The target is probable cold shock protein A.

Target sequence: MPQGTVKWFNEEKGFGFITPDDGGKDLFVHFSAITGSTGFRTLQENQRVQFEVQASDRGPQAASVSVI

Starting nanobody, numbered sequentially along the chain: QVQLQESGGGLVQAGGSLRLSCTTSGFTFRVLSDSWFRQAPGEEREFVGAINAAGDITDYADSVEGRFTISRDNAKNTFYLQMNSLKTEDTAVYYCARLVDSDDYPTPDSIELVWGQGTQVTVSS

In silico complex, binder last:
Amino acid sequence: MPQGTVKWFNEEKGFGFITPDDGGKDLFVHFSAITGSTGFRTLQENQRVQFEVQASDRGPQAASVSVI
Amino acid sequence: QVQLQESGGGLVQAGGSLRLSCTTSGFTFRVLSDSWFRQAPGEEREFVGAINAAGDITDYADSVEGRFTISRDNAKNTFYLQMNSLKTEDTAVYYCARLVDSDDYPTPDSIELVWGQGTQVTVSS
Repeated sequence: MPQGTVKWFNEEKGFGFITPDDGGKDLFVHFSAITGSTGFRTLQENQRVQFEVQASDRGPQAASVSVI
Repeated sequence: QVQLQESGGGLVQAGGSLRLSCTTSGFTFRVLSDSWFRQAPGEEREFVGAINAAGDITDYADSVEGRFTISRDNAKNTFYLQMNSLKTEDTAVYYCARLVDSDDYPTPDSIELVWGQGTQVTVSS
């Protein structure tokens, strides 16, 4: 599965960006794409994550994002 | 441009319930989520909860978890905050907000939060 590093995540607005390890463009991540946690869905800057890349009509986005 | 209007605020006794509505109108970019915030006098605005565009995933602040529920009705262009087991510390102006993406690829600059005008909720003991 693709892996990357959280660039930043705004907890109040519930979104952020992931820098993929393979050098691709930063991927948008919405709080609803975060899996594997209980309670509040959030990420922290510099966390290591695994994810899927989901196509959308506006370009690829991160899906099924979990901290590793 | 998107416009949001809250309704349903008022005076309620502690332990009671109140349902807020946020009616949305105007041309819509892609909607990412809908949310509620609140601000008590002399305090900073505080996140209450959010629901994603599909309506199947929610997040809540610890202070309201288990008591408040966000829902949406896309046919009515409205989303809601059901507030149960109200406490005096829930007294605040409640704001609805919508997170939208402009017509560009998602970037930090293309994503913005659009605010309603606020509705007062007062919980008496």

All structures and binding changes described here were computed rather than measured, and reflect how a structure prediction model rated each variant's interface.

## Round 1: D59A+Y105V

The double substitution D59A+Y105V made a poorer predicted binder than the starting design, which remained the current lead. In the binder's CDR2, Asp59 had rested against the target's Phe31, Phe40 and Arg41 and hydrogen-bonded to the Arg41 backbone. Tyr105 in CDR3 had touched target Gly59 and bonded to the backbone of Pro60. Neither new side chain can form hydrogen bonds, which may explain the loss, but the variant could not be placed reliably on the target.

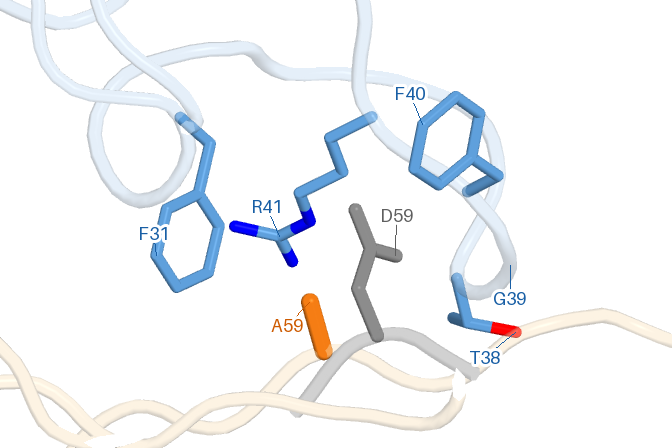
D59A near target Phe31, Phe40 and Arg41, with the old side chain gray, the new one orange and the target's residues blue. Dashes in these pictures mark polar contacts in a single prediction; only those that persist from model to model count as bonds in the text.

## Round 2: D59G+L113R

D59G+L113R was disfavored by the calculation. Glycine removed the side chain at binder position 59, while arginine put a positive charge where Leu113 of CDR3 had leaned on the target's Lys13. Lost packing and repulsion between like charges are both plausible causes, although no dependable pose emerged to support either.

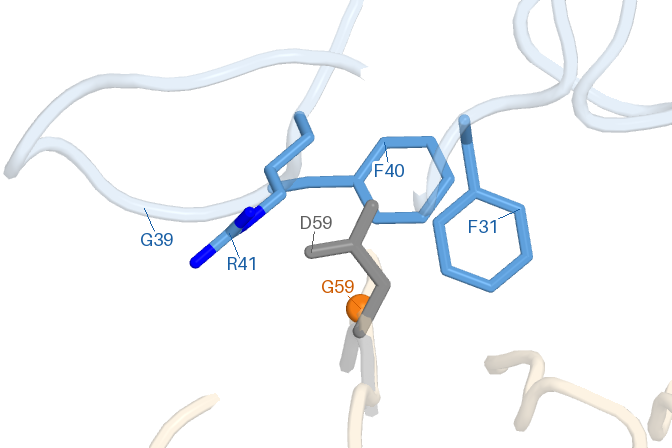
D59G beside target Phe31, Gly39, Phe40 and Arg41.

## Round 3: S33W

With S33W in CDR1, the modelled interface deteriorated. The binder's Ser33 had only grazed target Lys13, His30 and Phe31. Light contact does not always mean spare room, and tryptophan may have been too bulky here, though the variant's binding geometry was uncertain.

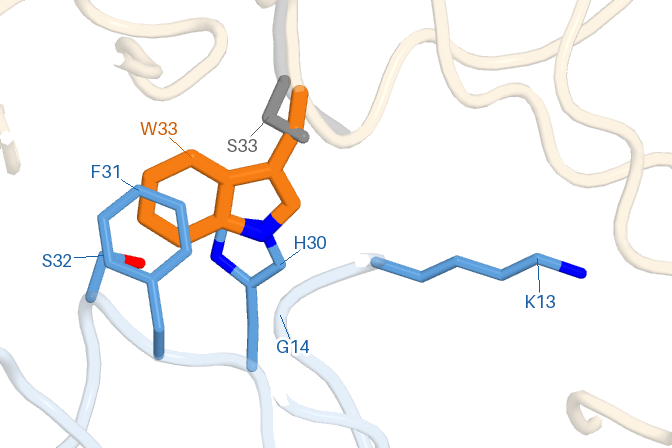
S33W laid onto the earlier design's pose, near target Lys13, His30 and Phe31.

## Round 4: D59Y

D59Y left predicted binding about the same and was not carried forward. An aromatic ring might compensate for the aspartate's contacts by lying against target Phe31 or Phe40, but without a trustworthy pose this remained conjecture. The result did suggest that binder position 59 had no strict need for a negative charge.

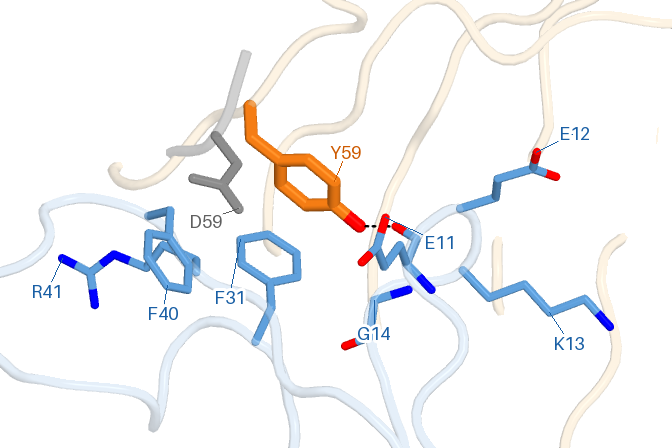
D59Y with target residues including Glu12, Phe31, Phe40 and Arg41.

## Round 5: L99V+P106N

The calculation disfavored L99V+P106N, both in CDR3. Binder Leu99 had lain against target Lys13 and Phe15, and Pro106 against target Phe28. Valine has a shorter reach than leucine, and asparagine is more polar than proline, so either could have covered these exposed rings less well. The new contacts could not be assigned with confidence.

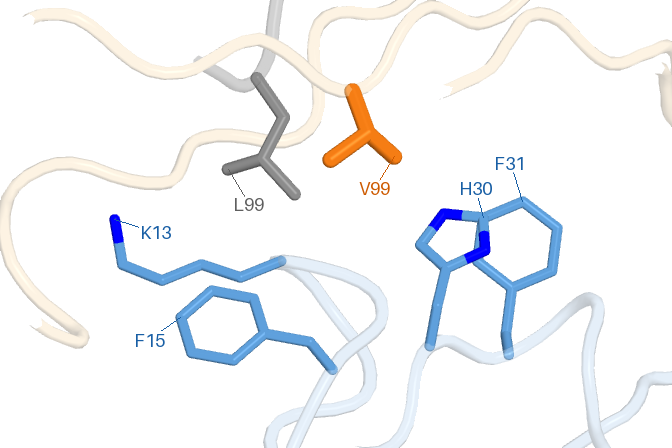
L99V near target Lys13, Phe15, His30 and Phe31.

## Round 6: T58A+D59P

T58A+D59P was predicted to destabilize the complex. Both CDR2 residues had hydrogen-bonded to the target's Arg41, Thr58 through its own backbone. Alanine could in principle keep such a bond, whereas proline restricts the backbone and lacks aspartate's polar group. The pair may have disturbed this stretch of the binder, but the model settled on no clear arrangement.

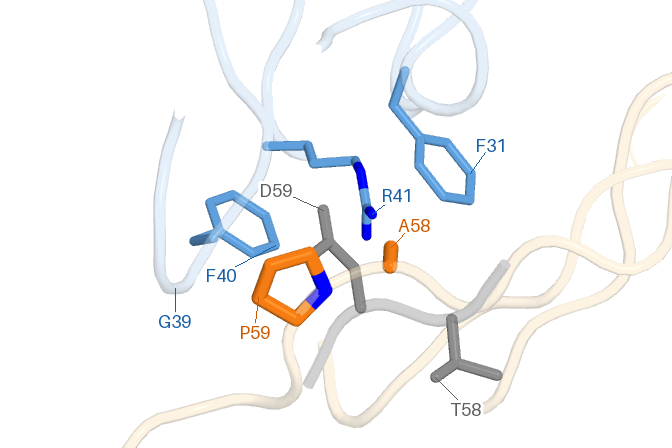
T58A+D59P superimposed on the earlier design's pose, beside target Phe31, Phe40 and Arg41.

## Round 7: I57N+D103Q

I57N+D103Q gave a poorer predicted binder. Ile57 in CDR2 had nestled among target Phe31, Ser32 and Arg41, while Asp103 in CDR3 had scarcely reached target Arg58. Losing the hydrophobic isoleucine is an attractive explanation, but the substitutions were not tested separately and the variant's placement was unreliable.

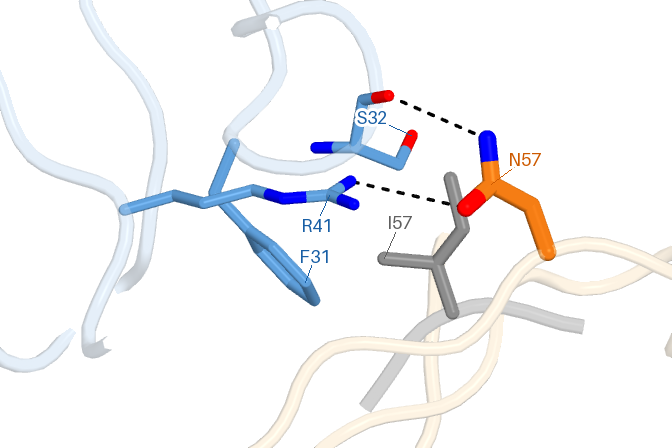
I57N beside target Phe31, Ser32 and Arg41.

## Round 8: N52H+L113W

The modelled interface deteriorated with N52H+L113W. Asn52 in CDR2 had contacted target Ser32, and Leu113 in CDR3 had contacted target Lys13. Both replacements introduced larger, rigid rings that may have been hard to accommodate, although the prediction was too uncertain to show where they sat.

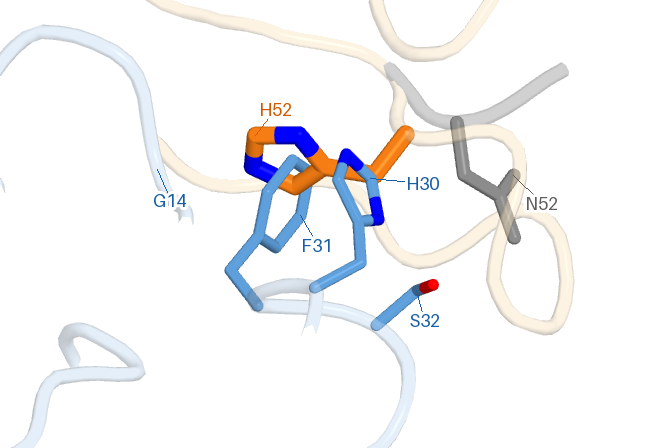
N52H overlaid on the earlier design's pose, near target His30, Phe31 and Ser32.

## Round 9: L32I+L113I

L32I+L113I was disfavored by the calculation, leaving the starting design as the current lead. Leu32 in CDR1 had met target Phe28, and binder Leu113 had met target Lys13. Isoleucine matches leucine in size but branches closer to the backbone, so shape may have mattered at one or both sites. There was no well-defined pose to confirm this.

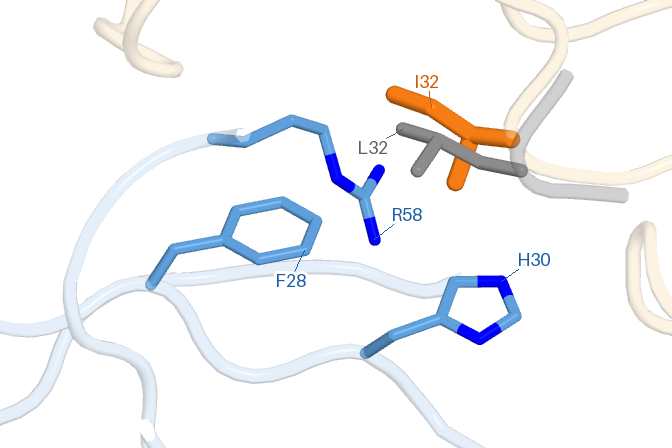
L32I near target Phe28, His30 and Arg58.

## Round 10: D59N

D59N produced a far better predicted binder and became the current lead. Like the aspartate, binder Asn59 sat against target Phe31, Phe40 and Arg41 and hydrogen-bonded to the Arg41 backbone. Elsewhere, the binder's framework Phe47 gained contact with target Glu12, and its Pro106 with target Arg58.

The unchanged contacts at position 59 did not explain so large an effect. One inference is that a neutral amide is easier to bury beside two phenylalanines than a charged carboxylate. Tyrosine had also removed the charge, without benefit, but only asparagine did so while preserving the original size and a similarly placed polar group.

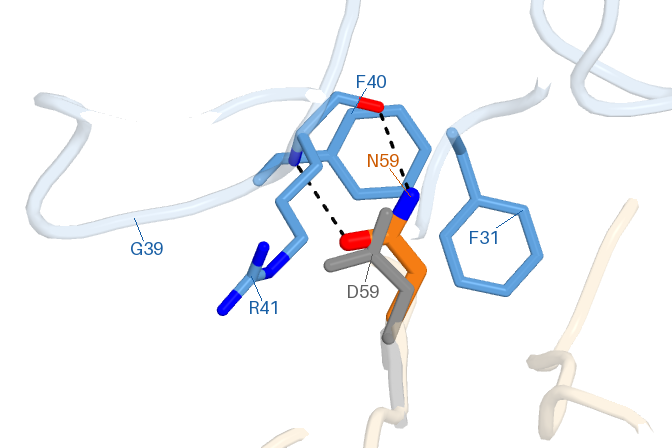
D59N beside target Phe31, Gly39, Phe40 and Arg41.

## Round 11: I111F

I111F in CDR3 was predicted to destabilize the complex and was not kept. Both side chains touched target Phe15 and Phe28, so the contacts offered no clear cause. The flat, larger ring may have fitted less well than isoleucine, since an aromatic patch does not automatically prefer an aromatic partner.

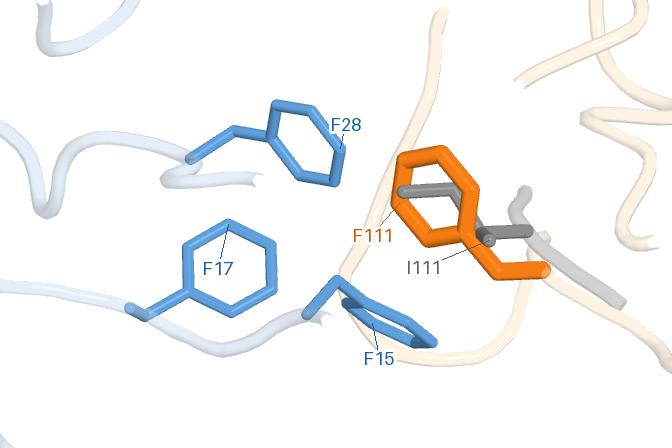
I111F among target Phe15, Phe17 and Phe28.

## Round 12: D103G+P106Y

The modelled interface improved with D103G+P106Y, and both CDR3 substitutions joined Asn59 in the current lead. Binder Tyr106 kept proline's contacts with target Phe28 and Arg58 and also reached Gln61, adding packing and a hydrogen bond. Binder Gly103 retained the hydrogen bond that Asp103 had by then made to target Arg58 through its backbone. The tyrosine's wider reach may have helped, but so might glycine's flexibility or lack of charge.

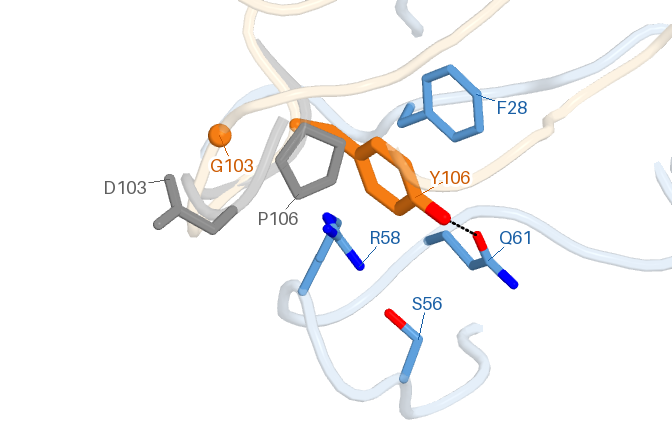
D103G+P106Y with target Phe28, Ser56, Arg58 and Gln61.

## Round 13: R30E+D101G

R30E+D101G was favored by the calculation and was carried into the current lead. Arg30 in CDR1 had formed a salt bridge with target Asp57, but had also pressed against the positively charged Arg58. Glu30 instead formed a salt bridge with Arg58 itself. In CDR3, position 101 traded its own salt bridge to that arginine for a backbone hydrogen bond, and Tyr106 lost its hydrogen bond to target Gln61.

In effect, the target's Arg58 changed acidic partners and lost a repulsive neighbor. That plausibly outweighed the losses, though neither substitution could be credited alone.

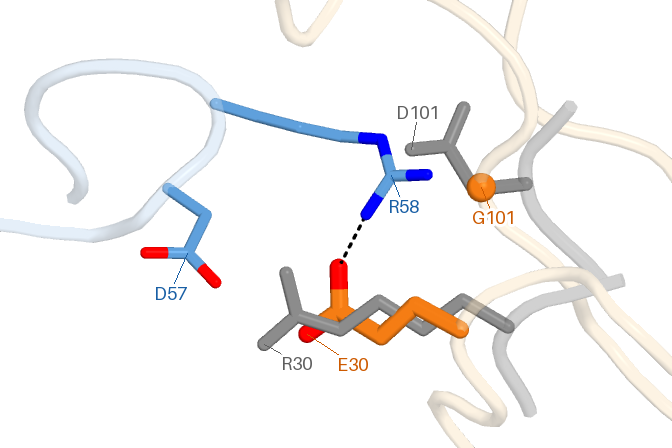
R30E+D101G beside target Asp57 and Arg58.

## Round 14: N59D

Restoring the aspartate with N59D made a poorer predicted binder, so Asn59 stayed. The contacts with target Phe31, Phe40 and Arg41 persisted, including the hydrogen bond, and binder Ser33 even gained contact with Phe31. Together with round 10, this showed a computed preference for the amide in two backgrounds, consistent with a cost for burying charge here.

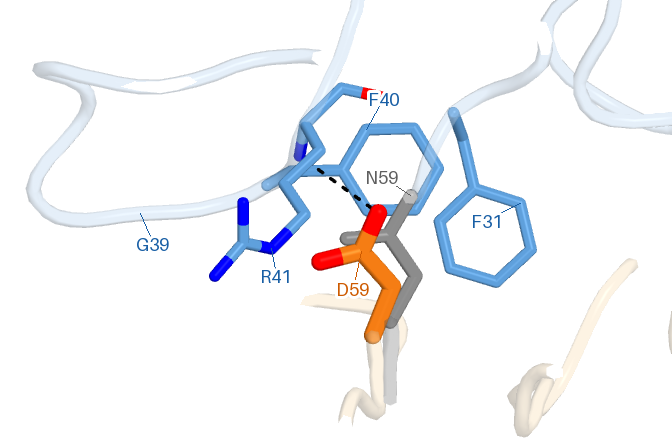
N59D beside target Phe31, Gly39, Phe40 and Arg41.

## Round 15: I51L+D104E

The calculation disfavored I51L+D104E, and the pair was dropped. Before and after, position 51 in CDR2 only brushed target Phe31, and position 104 in CDR3 only brushed target Asp57 and Arg58. Binder Glu30 gained some packing against Arg58. These contacts did not account for the result, which may have reflected loop shape.

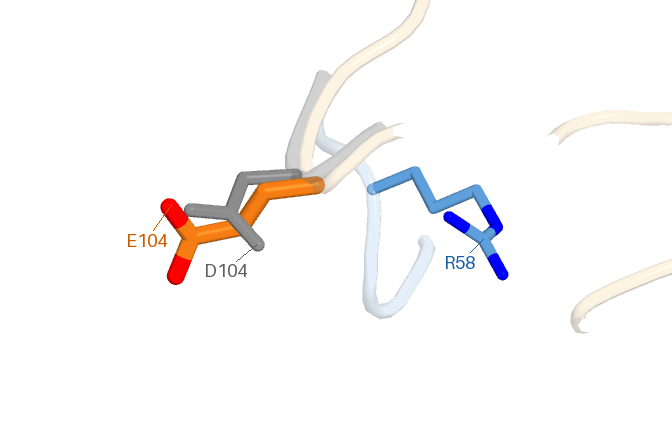
D104E near target Arg58.

## Round 16: N52I

With N52I, the modelled interface deteriorated sharply, and the current lead was retained. Binder Ile52 kept the contact with target Ser32 and added Phe31, while binder Glu30 gained packing against target Arg58. In CDR1, however, Leu32 lost its contact with target Phe28, and both Leu32 and Ser33 lost the hydrogen bonds they had made to target His30 in the current lead. The branched side chain may have shifted the neighboring loop, making a local gain costly elsewhere.

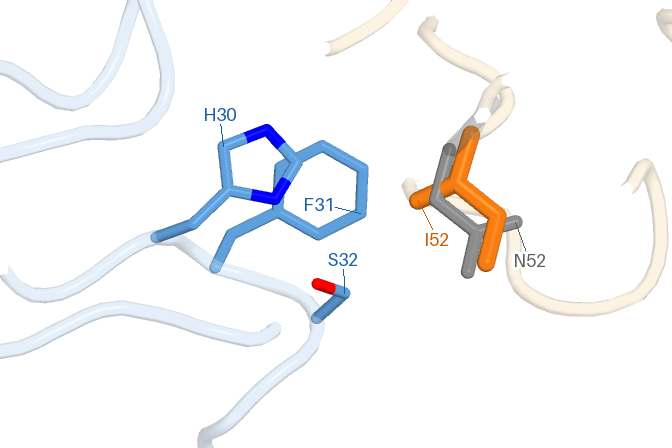
N52I beside target His30, Phe31 and Ser32.

## Round 17: Y106I

Y106I was predicted to destabilize the complex, so the tyrosine stayed. Binder Ile106 still touched target Phe28 and Arg58 and added a hydrogen bond between its backbone and that of Arg58, but it no longer reached Gln61. Proline had not reached it either, which suggests that spanning all three target residues was useful.

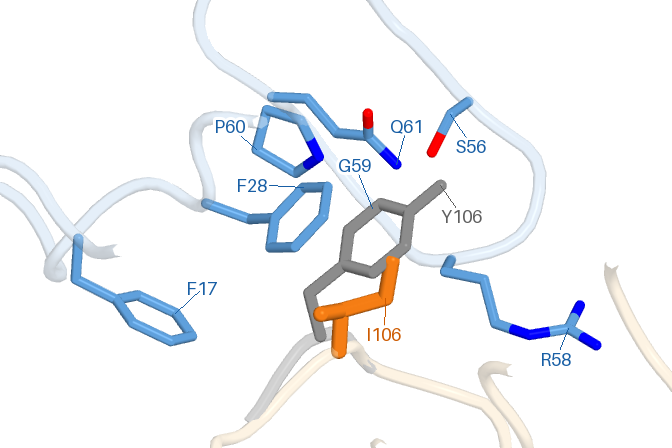
Y106I with target residues including Phe28, Arg58 and Gln61.

## Round 18: L99T+Y105W

L99T+Y105W was strongly disfavored by the calculation and was not kept. Binder Leu99 had covered target Lys13 and Phe15, whereas the smaller, polar threonine only skimmed Lys13. Binder Tyr105, which in the current lead merely grazed target Arg58, became a tryptophan lying against Phe28, Arg58 and Gly59. Meanwhile, binder Leu32 lost target Phe28, and binder Ser33 gained target Phe31. Uncovering Phe15, displacing Leu32, or both could have outweighed the added contacts.

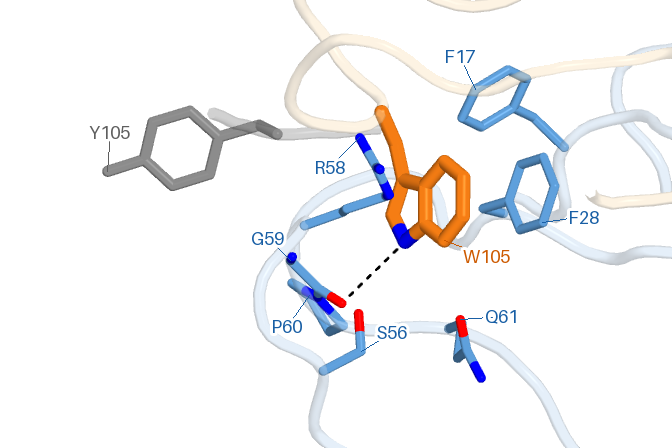
Y105W with target residues including Phe28, Arg58 and Gly59.

## The best design and what the target wants

The best design overall came from round 13. It carried R30E+D59N+D101G+D103G+P106Y and was a far better predicted binder than the starting design, with a confidently modelled interface.

Final sequence: QVQLQESGGGLVQAGGSLRLSCTTSGFTFEVLSDSWFRQAPGEEREFVGAINAAGDITNYADSVEGRFTISRDNAKNTFYLQMNSLKTEDTAVYYCARLVGSGDYYTPDSIELVWGQGTQVTVSS

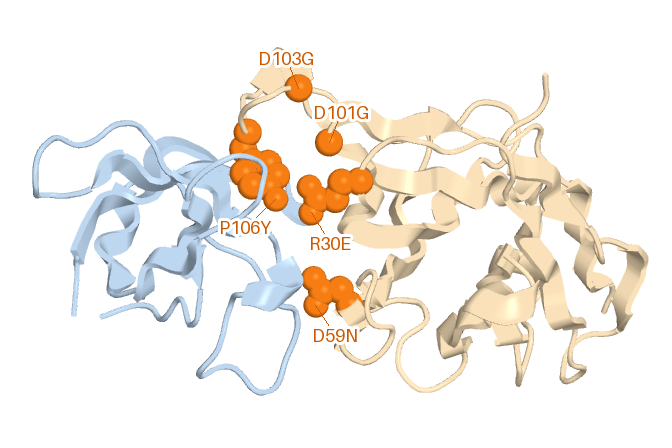
The whole final complex, with the target pale blue, the binder pale orange and the side chains that differ from the start as orange spheres.

The predictions favor a binder that covers the target's exposed aromatic rings with well-fitted hydrophobic side chains. In the final model, binder Leu32, Tyr106 and Ile111 shared target Phe28, with the tyrosine extending to Arg58 and Gln61. Binder Leu99 and Ile111 covered target Phe15, and binder Pro108 met target Trp8 and Phe17. The binder's Ala50 and Ile57 lay against target Phe31, and its Phe47 against target Phe40.

Among polar positions, the clearest computed preference is for a small neutral amide at binder position 59, bonded to the target's Arg41 backbone. The predictions also favor keeping Asn52, along with the hydrogen bonds from binder Leu32 and Ser33 to target His30. Around target Arg58, they favor an acid at binder position 30 and backbone hydrogen bonds from Gly101 and Gly103, although these substitutions were tested only in pairs.

On the binder, the calculations argue against a negative charge at 59, bulky rings at 33 and 111, and isoleucine at 52 or 106. Paired substitutions also cast doubt on shortening Leu99 or replacing Ile57 or Leu113. Extra local contact was no guarantee of better predicted binding: both strongly disfavored variants gained contacts at a substituted residue while binder Leu32 lost its contact with target Phe28.